User: The target is a bacterial protein of the glyoxalase/bleomycin resistance protein/dioxygenase family, and the binder is a nanobody.

Target sequence: MGSPFTTSGALSWHELTSNHCEDSITFYGEVFGWEFKTIHLGHGPYHIIENQGVAIGGITPNPCPKQTSHWTGYITVEDVDSVAIKAKSLGGELLYGPEDIPRVGRFCWIKDPQGAIIAAISYLKSAVDDDNKTV

Starting nanobody: EVQLVESGGGLVQTGDSLRLSCAASGSISYGGPMAWFRQAPGKQRELVARVGFYGGLTYADFAKVRFTISRDTAKQTVYLQMSSLRPEDTAVYYCAVQVYNKDYWGQGTQVTVSS

Predicted complex (target, then binder):
């Protein structure tokens, strides 16, 4: 069985970029029964979403509050830089990256030609193999 | 609206060190991505260093050994520590935020390195 963190093309992570993270935590905790674990990434808080003990995503402050709060899916890929080049050649736009995430991997945010946002991510092997690290 | 203000430039001699500062205001100042660029006369603007949204660091090849980018989130300030300066480092240095296809630029600070 392939983990979504090692399976190319799999949706492996879901991230809410929120203008009001504490309110989002309250809302989604009530609506879906999710639990949250806050870690710090050096730049600020990151709220890991857990469902029945399994990490499924995160909530992070919006880097641009004029941007509406939104969910972004993360697709596991082998080479983020190659995916970014291909996405641009097909009419997509890079909204951010490609760029490293310390101890986790590398990512970018893409807007497709129809205006939808998706992310691509590649994971370091150490980030996937560690029992306690899925972010 | 984002406003970026650079400071710390000046005239120094070859081999000196210099620390540039960039203060950001507005909603992205707490931890968003920030970068330093430079532009020498007659040359295109080029990346020097970037601290990314999740803290990833990027350096141009010429900067990897001699320059260090860092962030103080409490002061909403990003720094560029430059050491072993050379005349080739003479340029206007800009800080920038580039996210969601938006570019925000400071007005720049001049660094001049004499031999």
């Amino acid at each position: 069985m392939g983990s979504p963190f090692t399976t190319s093309g799999a949706l492996s992570w879901h991230e809410l970029t929120s203008n009001h993270c504490e309110d989002s935590i309250t809302f989604y905790g009530e609506v879906f029964g999710w639990e949250f674990k806050t870690i710090h990434l050096g730049h600020g808080p990151y709220h890991i979403i857990e469902n029945q003990g399994v990490a499924i995503g995160g909530i992070t402050p919006n880097p641009c509050p004029k941007q509406t709060s939104h969910w972004t899916g993360y697709i596991t890929v082998e080479d983020v830089d190659s995916v970014a080049i291909k996405a641009k050649s097909l009419g997509g736009e890079l909204l951010y990256g490609p760029e490293d995430i310390p101890r986790v991997g590398r990512f970018c945010w893409i807007k497709d030609p129809q205006g939808a946002i998706i992310a691509a991510i590649s994971y370091l092997k150490s980030a996937v193999d560690d029992d306690n690290k899925t972010v | 609206e984002v406003q970026l203000v650079e400071s710390g430039g000046g005239l120094v001699q070859t081999g000196d060190s210099l620390r540039l500062s960039c203060a950001a205001s507005g909603s992205i100042s707490y931890g968003g991505p920030m970068a330093w660029f430079r532009q020498a006369p007659g040359k295109q603007r080029e990346l020097v260093a970037r601290v990314g949204f999740y803290g990833g660091l990027t350096y141009a090849d010429f900067a990897k050994v001699r320059f260090t980018i860092s962030r103080d989130t409490a002061k909403q300030t990003v720094y560029l520590q430059m050491s072993s300066l050379r005349p080739e480092d003479t340029a206007v240095y800009y800080c920038a935020v580039q996210v969601y296809n938006k570019d925000y630029w400071g007005q720049g600070t001049q660094v001049t390195v004499s031999s």

Where do they meet?

Model: The site spans target strands bearing Tyr96, Phe107, Trp109 and several acidic residues, plus loops around His43, Pro63 and Pro102. Numbering is sequential along each chain, with no antibody scheme. Every structure and outcome here is predicted rather than measured.

User: Each step mutates the best design so far, the parent. What happens to binding with Gly31Ile/Phe53Tyr/Tyr54Ile?

Model: It is predicted to deteriorate sharply. In the parent's CDR2, Phe53 lies against target Thr60, Pro63, Tyr96 and Trp109, while binder Tyr54 hydrogen-bonds to target Glu15 and Tyr74. Gly31, in CDR1, only grazes target His43. The variant cannot be placed reliably, and no single mutation can take the blame.

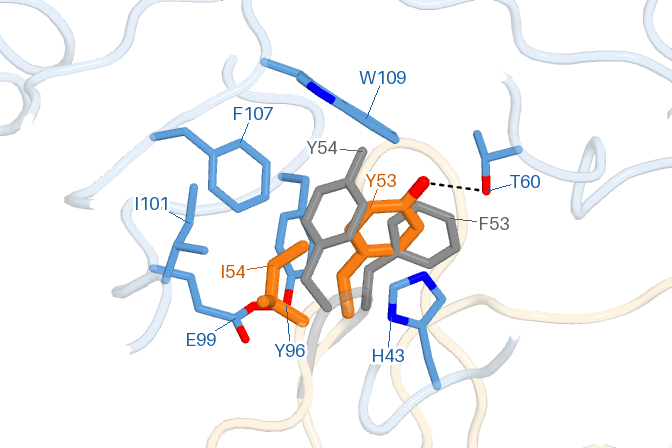
Phe53Tyr/Tyr54Ile near target Tyr96, Phe107 and Trp109, with old side chains gray, new ones orange and target residues blue. The close-ups each come from a single predicted structure, whose polar contacts are dashed; some don't hold up in repeat predictions, and the text doesn't count them.

User: Does Tyr100Val make this a better binder?

Model: No, the prediction is a worse one. Tyr100, in CDR3, nestles among target Pro63, Cys64, Gln67, His70, Leu95 and Trp109, and its backbone hydrogen-bonds to that of Leu95. Valine gives no dependable docking, perhaps because it is too short to span that surface.

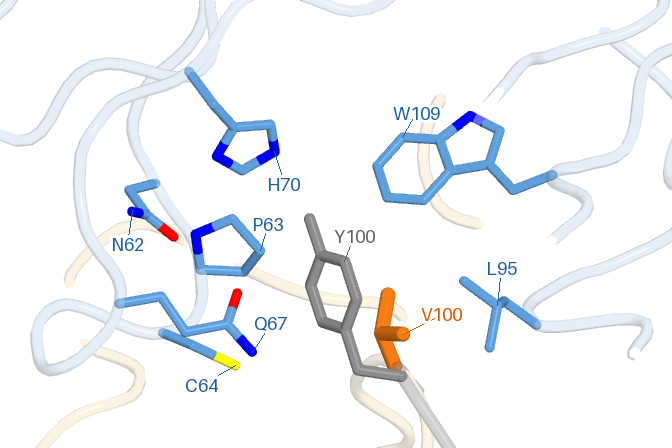
Tyr100Val beside target Pro63, His70, Leu95 and Trp109.

User: Does the Asn101Asp variant bind more tightly or more loosely than the parent?

Model: Neither; it is expected to bind about as well, and the parent stays. Asn101 in CDR3 hydrogen-bonds to target Glu93, whereas aspartate, negatively charged like Glu93, holds no lasting contact. That bond apparently contributes little.

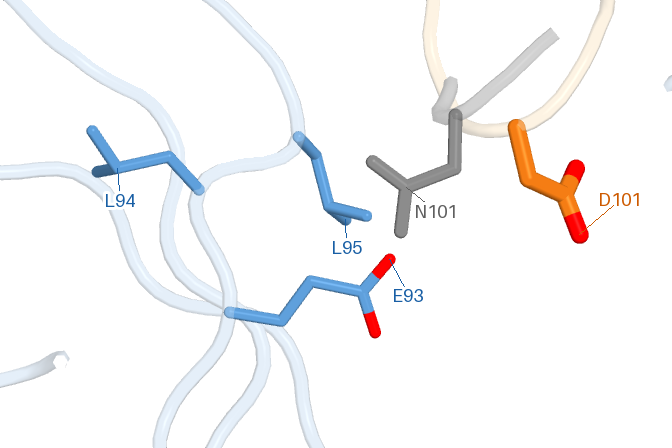
Asn101Asp with target Glu93, Leu94 and Leu95.

User: Does Tyr54Asn improve affinity?

Model: No, predicted affinity drops steeply. Besides bonding to target Glu15 and Tyr74, the tyrosine rests against target His43, Ile101 and Phe107. Asparagine is polar too, but probably lacks the reach and ring surface to do both jobs, and no convincing complex emerges.

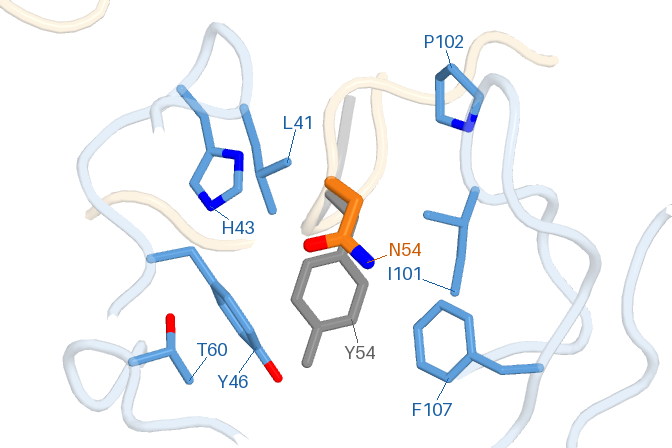
Tyr54Asn, overlaid on the parent's pose, near target His43, Ile101 and Phe107.

User: Tell me whether Tyr30Met/Tyr54Phe/Gly56Asp gains or loses affinity.

Model: It loses a great deal of computed affinity, and its position becomes uncertain. In the parent, Tyr30 only brushes target His43 and Pro63, as Gly56 does target Asp100 and Pro102. Phenylalanine lacks the hydrogen-bonding hydroxyl of binder Tyr54, and the new aspartate might repel target Asp100, but this step cannot separate the effects.

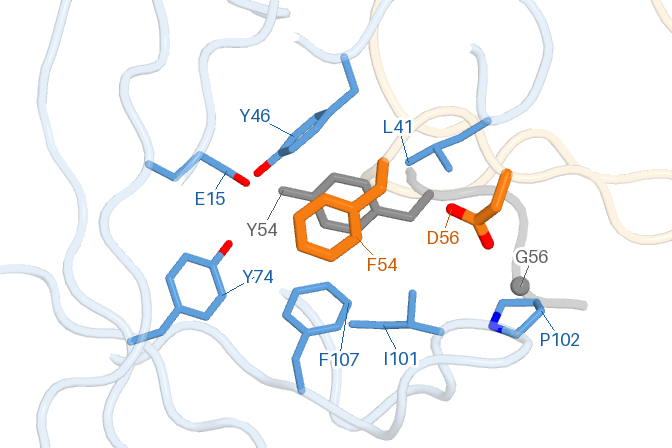
Tyr54Phe/Gly56Asp with target Glu15, Tyr74 and Pro102.

User: Consider Tyr54Asp/Gly56Phe/Tyr100Gly. Does it raise, lower or preserve binding?

Model: It greatly lowers predicted binding. The binder gives up both the CDR2 ring against target Phe107 and the CDR3 ring against target Trp109, which plausibly explains the loss. Without a trustworthy placement, the effect of Gly56Phe remains unknown.

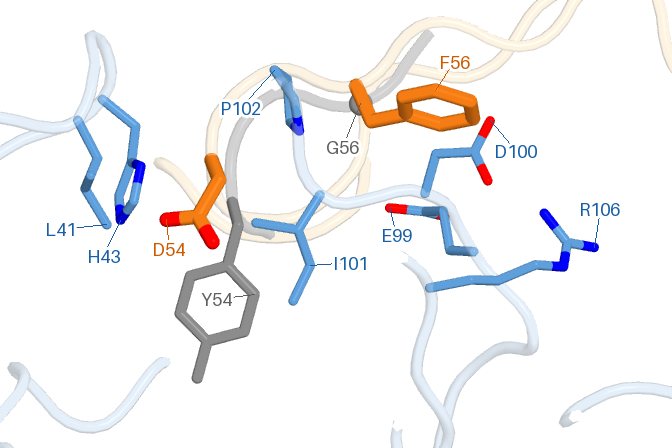
Tyr54Asp/Gly56Phe, overlaid on the parent's pose, near target Asp100, Ile101 and Pro102.

User: What happens to binding when the nanobody carries Phe53Asp?

Model: It is expected to deteriorate severely, with no settled binding position. Binder Phe53 occupies a largely nonpolar patch around target Pro63, Tyr96 and Trp109. Burying a charge there, close to target Glu99, is probably costly.

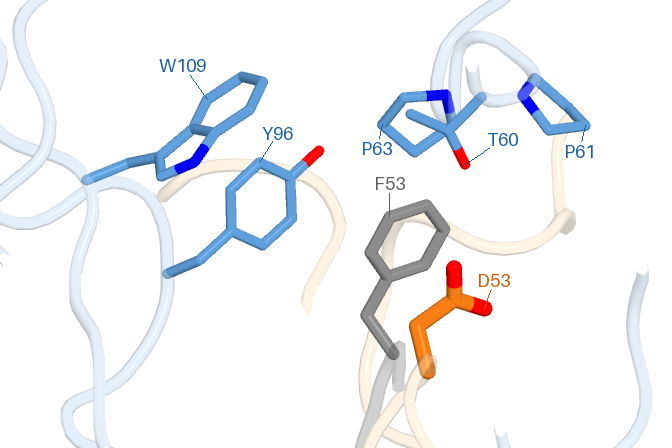
Phe53Asp among target Pro63, Tyr96 and Trp109.

User: Does Arg50Gly/Gly55Glu/Tyr100Phe make a better binder?

Model: No, it is modelled as worse, and its contacts are unresolved. In the parent's CDR2, Arg50 skims target Glu99, and Gly55 skims target His43 and Pro102. Binder position 100 keeps its ring and loses its hydroxyl, but the altered CDR2 charge and flexibility could equally be responsible.

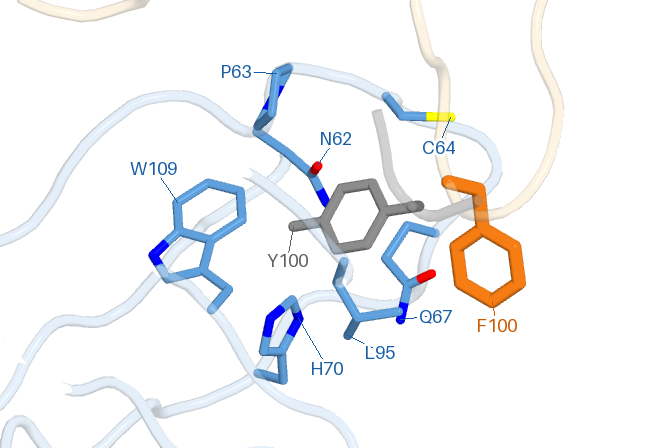
Tyr100Phe, overlaid on the parent's pose, with target Asn62, His70 and Trp109.

User: Does Tyr100Ala bind more tightly or more loosely than the parent?

Model: More loosely, by prediction, and with no reliable docking. As with valine, the likely cause is that a small side chain cannot fill the space between target Pro63, His70 and Trp109.

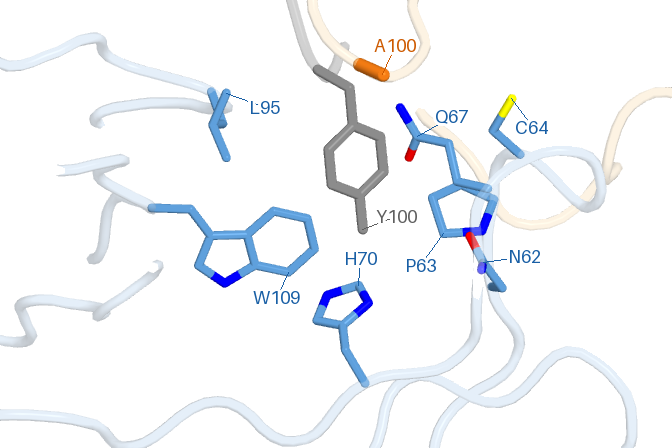
Tyr100Ala beside target Pro63, His70 and Trp109.

User: Does affinity improve with Gly52Arg?

Model: No, computed affinity falls a long way. Gly52 in CDR2 makes only glancing contact with target Tyr96 and Glu99. Arginine may crowd that spot or distort the loop, though the variant's placement is too uncertain to tell.

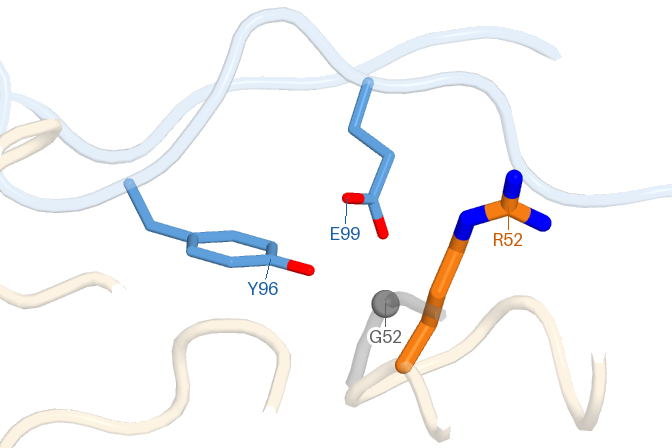
Gly52Arg with target Tyr96 and Glu99.

User: Does Gly31Ile alone gain or lose affinity?

Model: It gains predicted affinity and becomes the parent. Where glycine hardly reaches target His43, isoleucine presses against both His43 and Pro61, so added nonpolar contact is the likely benefit. Binder Arg71 also gains a hydrogen bond to the backbone of target Gly42, while binder Phe53 leaves target Thr60. This suggests that the first step's loss comes from its CDR2 mutations.

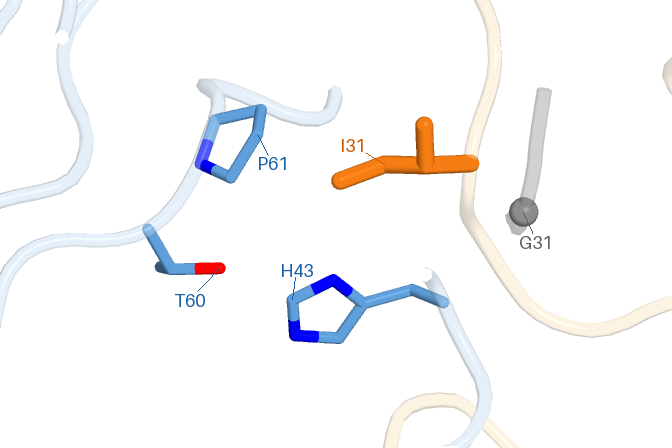
Gly31Ile with target His43, Thr60 and Pro61.

User: Consider Val99Ala on this parent. Does it raise, lower or preserve binding?

Model: It lowers modelled binding. Val99 in CDR3 now leans on target Cys64, whereas alanine merely grazes target Pro63. Binder Tyr100 loses its packing against target Leu95 and the binder's Arg71 bond disappears, although binder Phe53 gains a backbone hydrogen bond with target His43. Valine's bulk may help seat its neighbor.

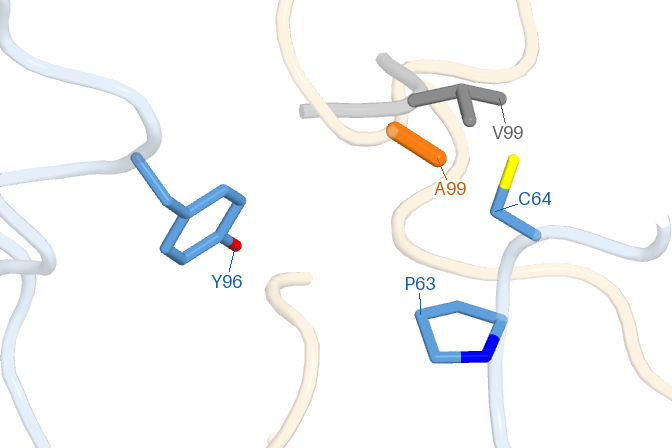
Val99Ala near target Pro63, Cys64 and Tyr96.

User: What happens to binding with Gly32Ala?

Model: It is predicted to stay level, so the parent is unchanged. This CDR1 glycine has no stable contact, while alanine meets target Pro63. Binder Ser29 gains hydrogen bonds to the target backbone at Asn62 and Pro63, and binder Ser27 touches target Pro65. Losses may offset these gains: the binder's Arg71 bond goes, and its Phe53 and Tyr54 stop packing against target His43.

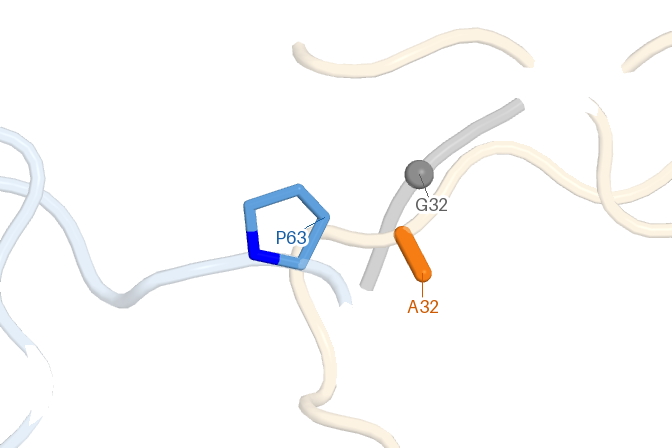
Gly32Ala beside target Pro63.

User: Does Gly32Ala/Phe53Leu/Gly56Tyr make a better binder?

Model: Yes, it is predicted to, and all three mutations carry forward. Binder Ala32 again meets target Pro63, with the same Ser29 bonds gained and Arg71 bond lost, and binder Ile31 reaches that proline too. Leucine keeps phenylalanine's contacts with target Pro63, Tyr96 and Glu99, trades His43 for Phe107 and Trp109, and adds a backbone hydrogen bond with Tyr96. Binder Tyr56 covers target Asp100 and Pro102, which glycine scarcely reaches. Since Gly32Ala alone is neutral, the gain probably needs one or both CDR2 mutations, but neither is isolated.

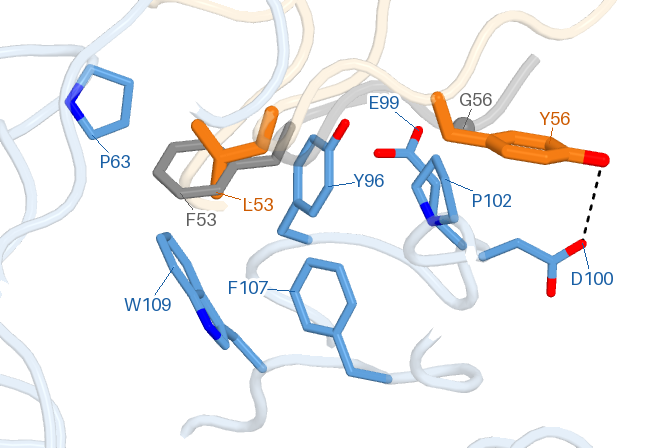
Phe53Leu/Gly56Tyr with target Tyr96, Asp100, Pro102, Phe107 and Trp109.

User: Does Val99Ile bind more tightly or more loosely than this parent?

Model: Neither; computed binding is about the same, so valine stays. Here valine rests on target Tyr96, while isoleucine rests on target Cys64, apparently an even exchange.

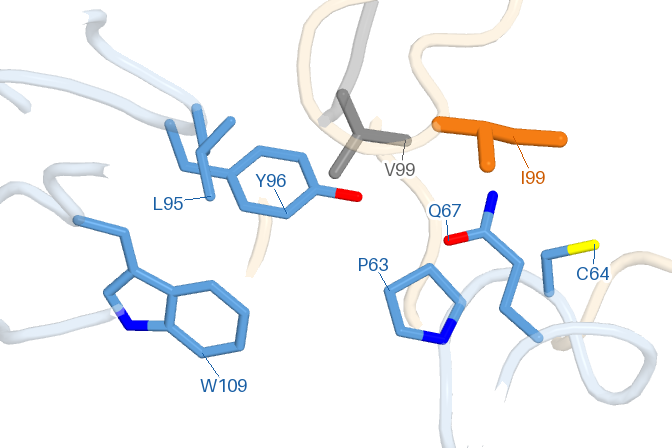
Val99Ile near target Cys64, Leu95 and Tyr96.

User: Which design is best overall?

Model: The one carrying Gly31Ile/Gly32Ala/Phe53Leu/Gly56Tyr. It is predicted to bind far better than the start, with moderate confidence in its interface.

Final sequence: EVQLVESGGGLVQTGDSLRLSCAASGSISYIAPMAWFRQAPGKQRELVARVGLYGYLTYADFAKVRFTISRDTAKQTVYLQMSSLRPEDTAVYYCAVQVYNKDYWGQGTQVTVSS

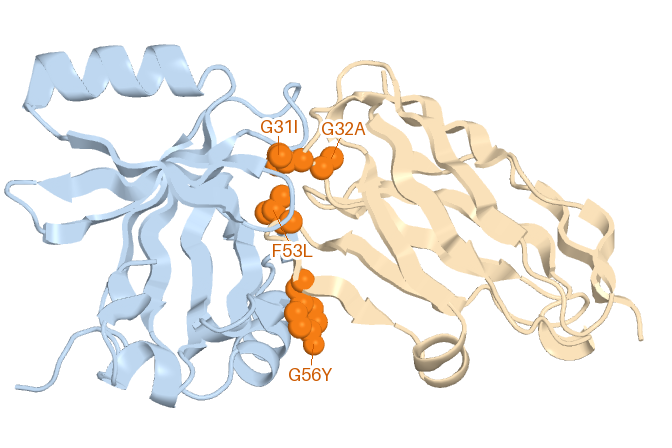
The whole final complex, target pale blue and binder pale orange, with side chains that differ from the start as orange spheres.

User: What does this target want from a binder?

Model: The predictions favor tyrosine at binder position 54, bonding to target Glu15 while covering Ile101 and Phe107, and at binder position 100, filling the space by target His70, Leu95 and Trp109. They favor a hydrophobic side chain, leucine or phenylalanine, at binder position 53, and valine or isoleucine at 99.

Around that core, isoleucine at binder position 31 adds useful packing by target Pro61. Alanine at 32 and tyrosine at 56 are favored in combination with Leu53, while binder position 101 accepts asparagine or aspartate. The predictions argue against shrinking binder Tyr54, Val99 or Tyr100, putting aspartate at 53, or replacing Gly52 with a bulky arginine.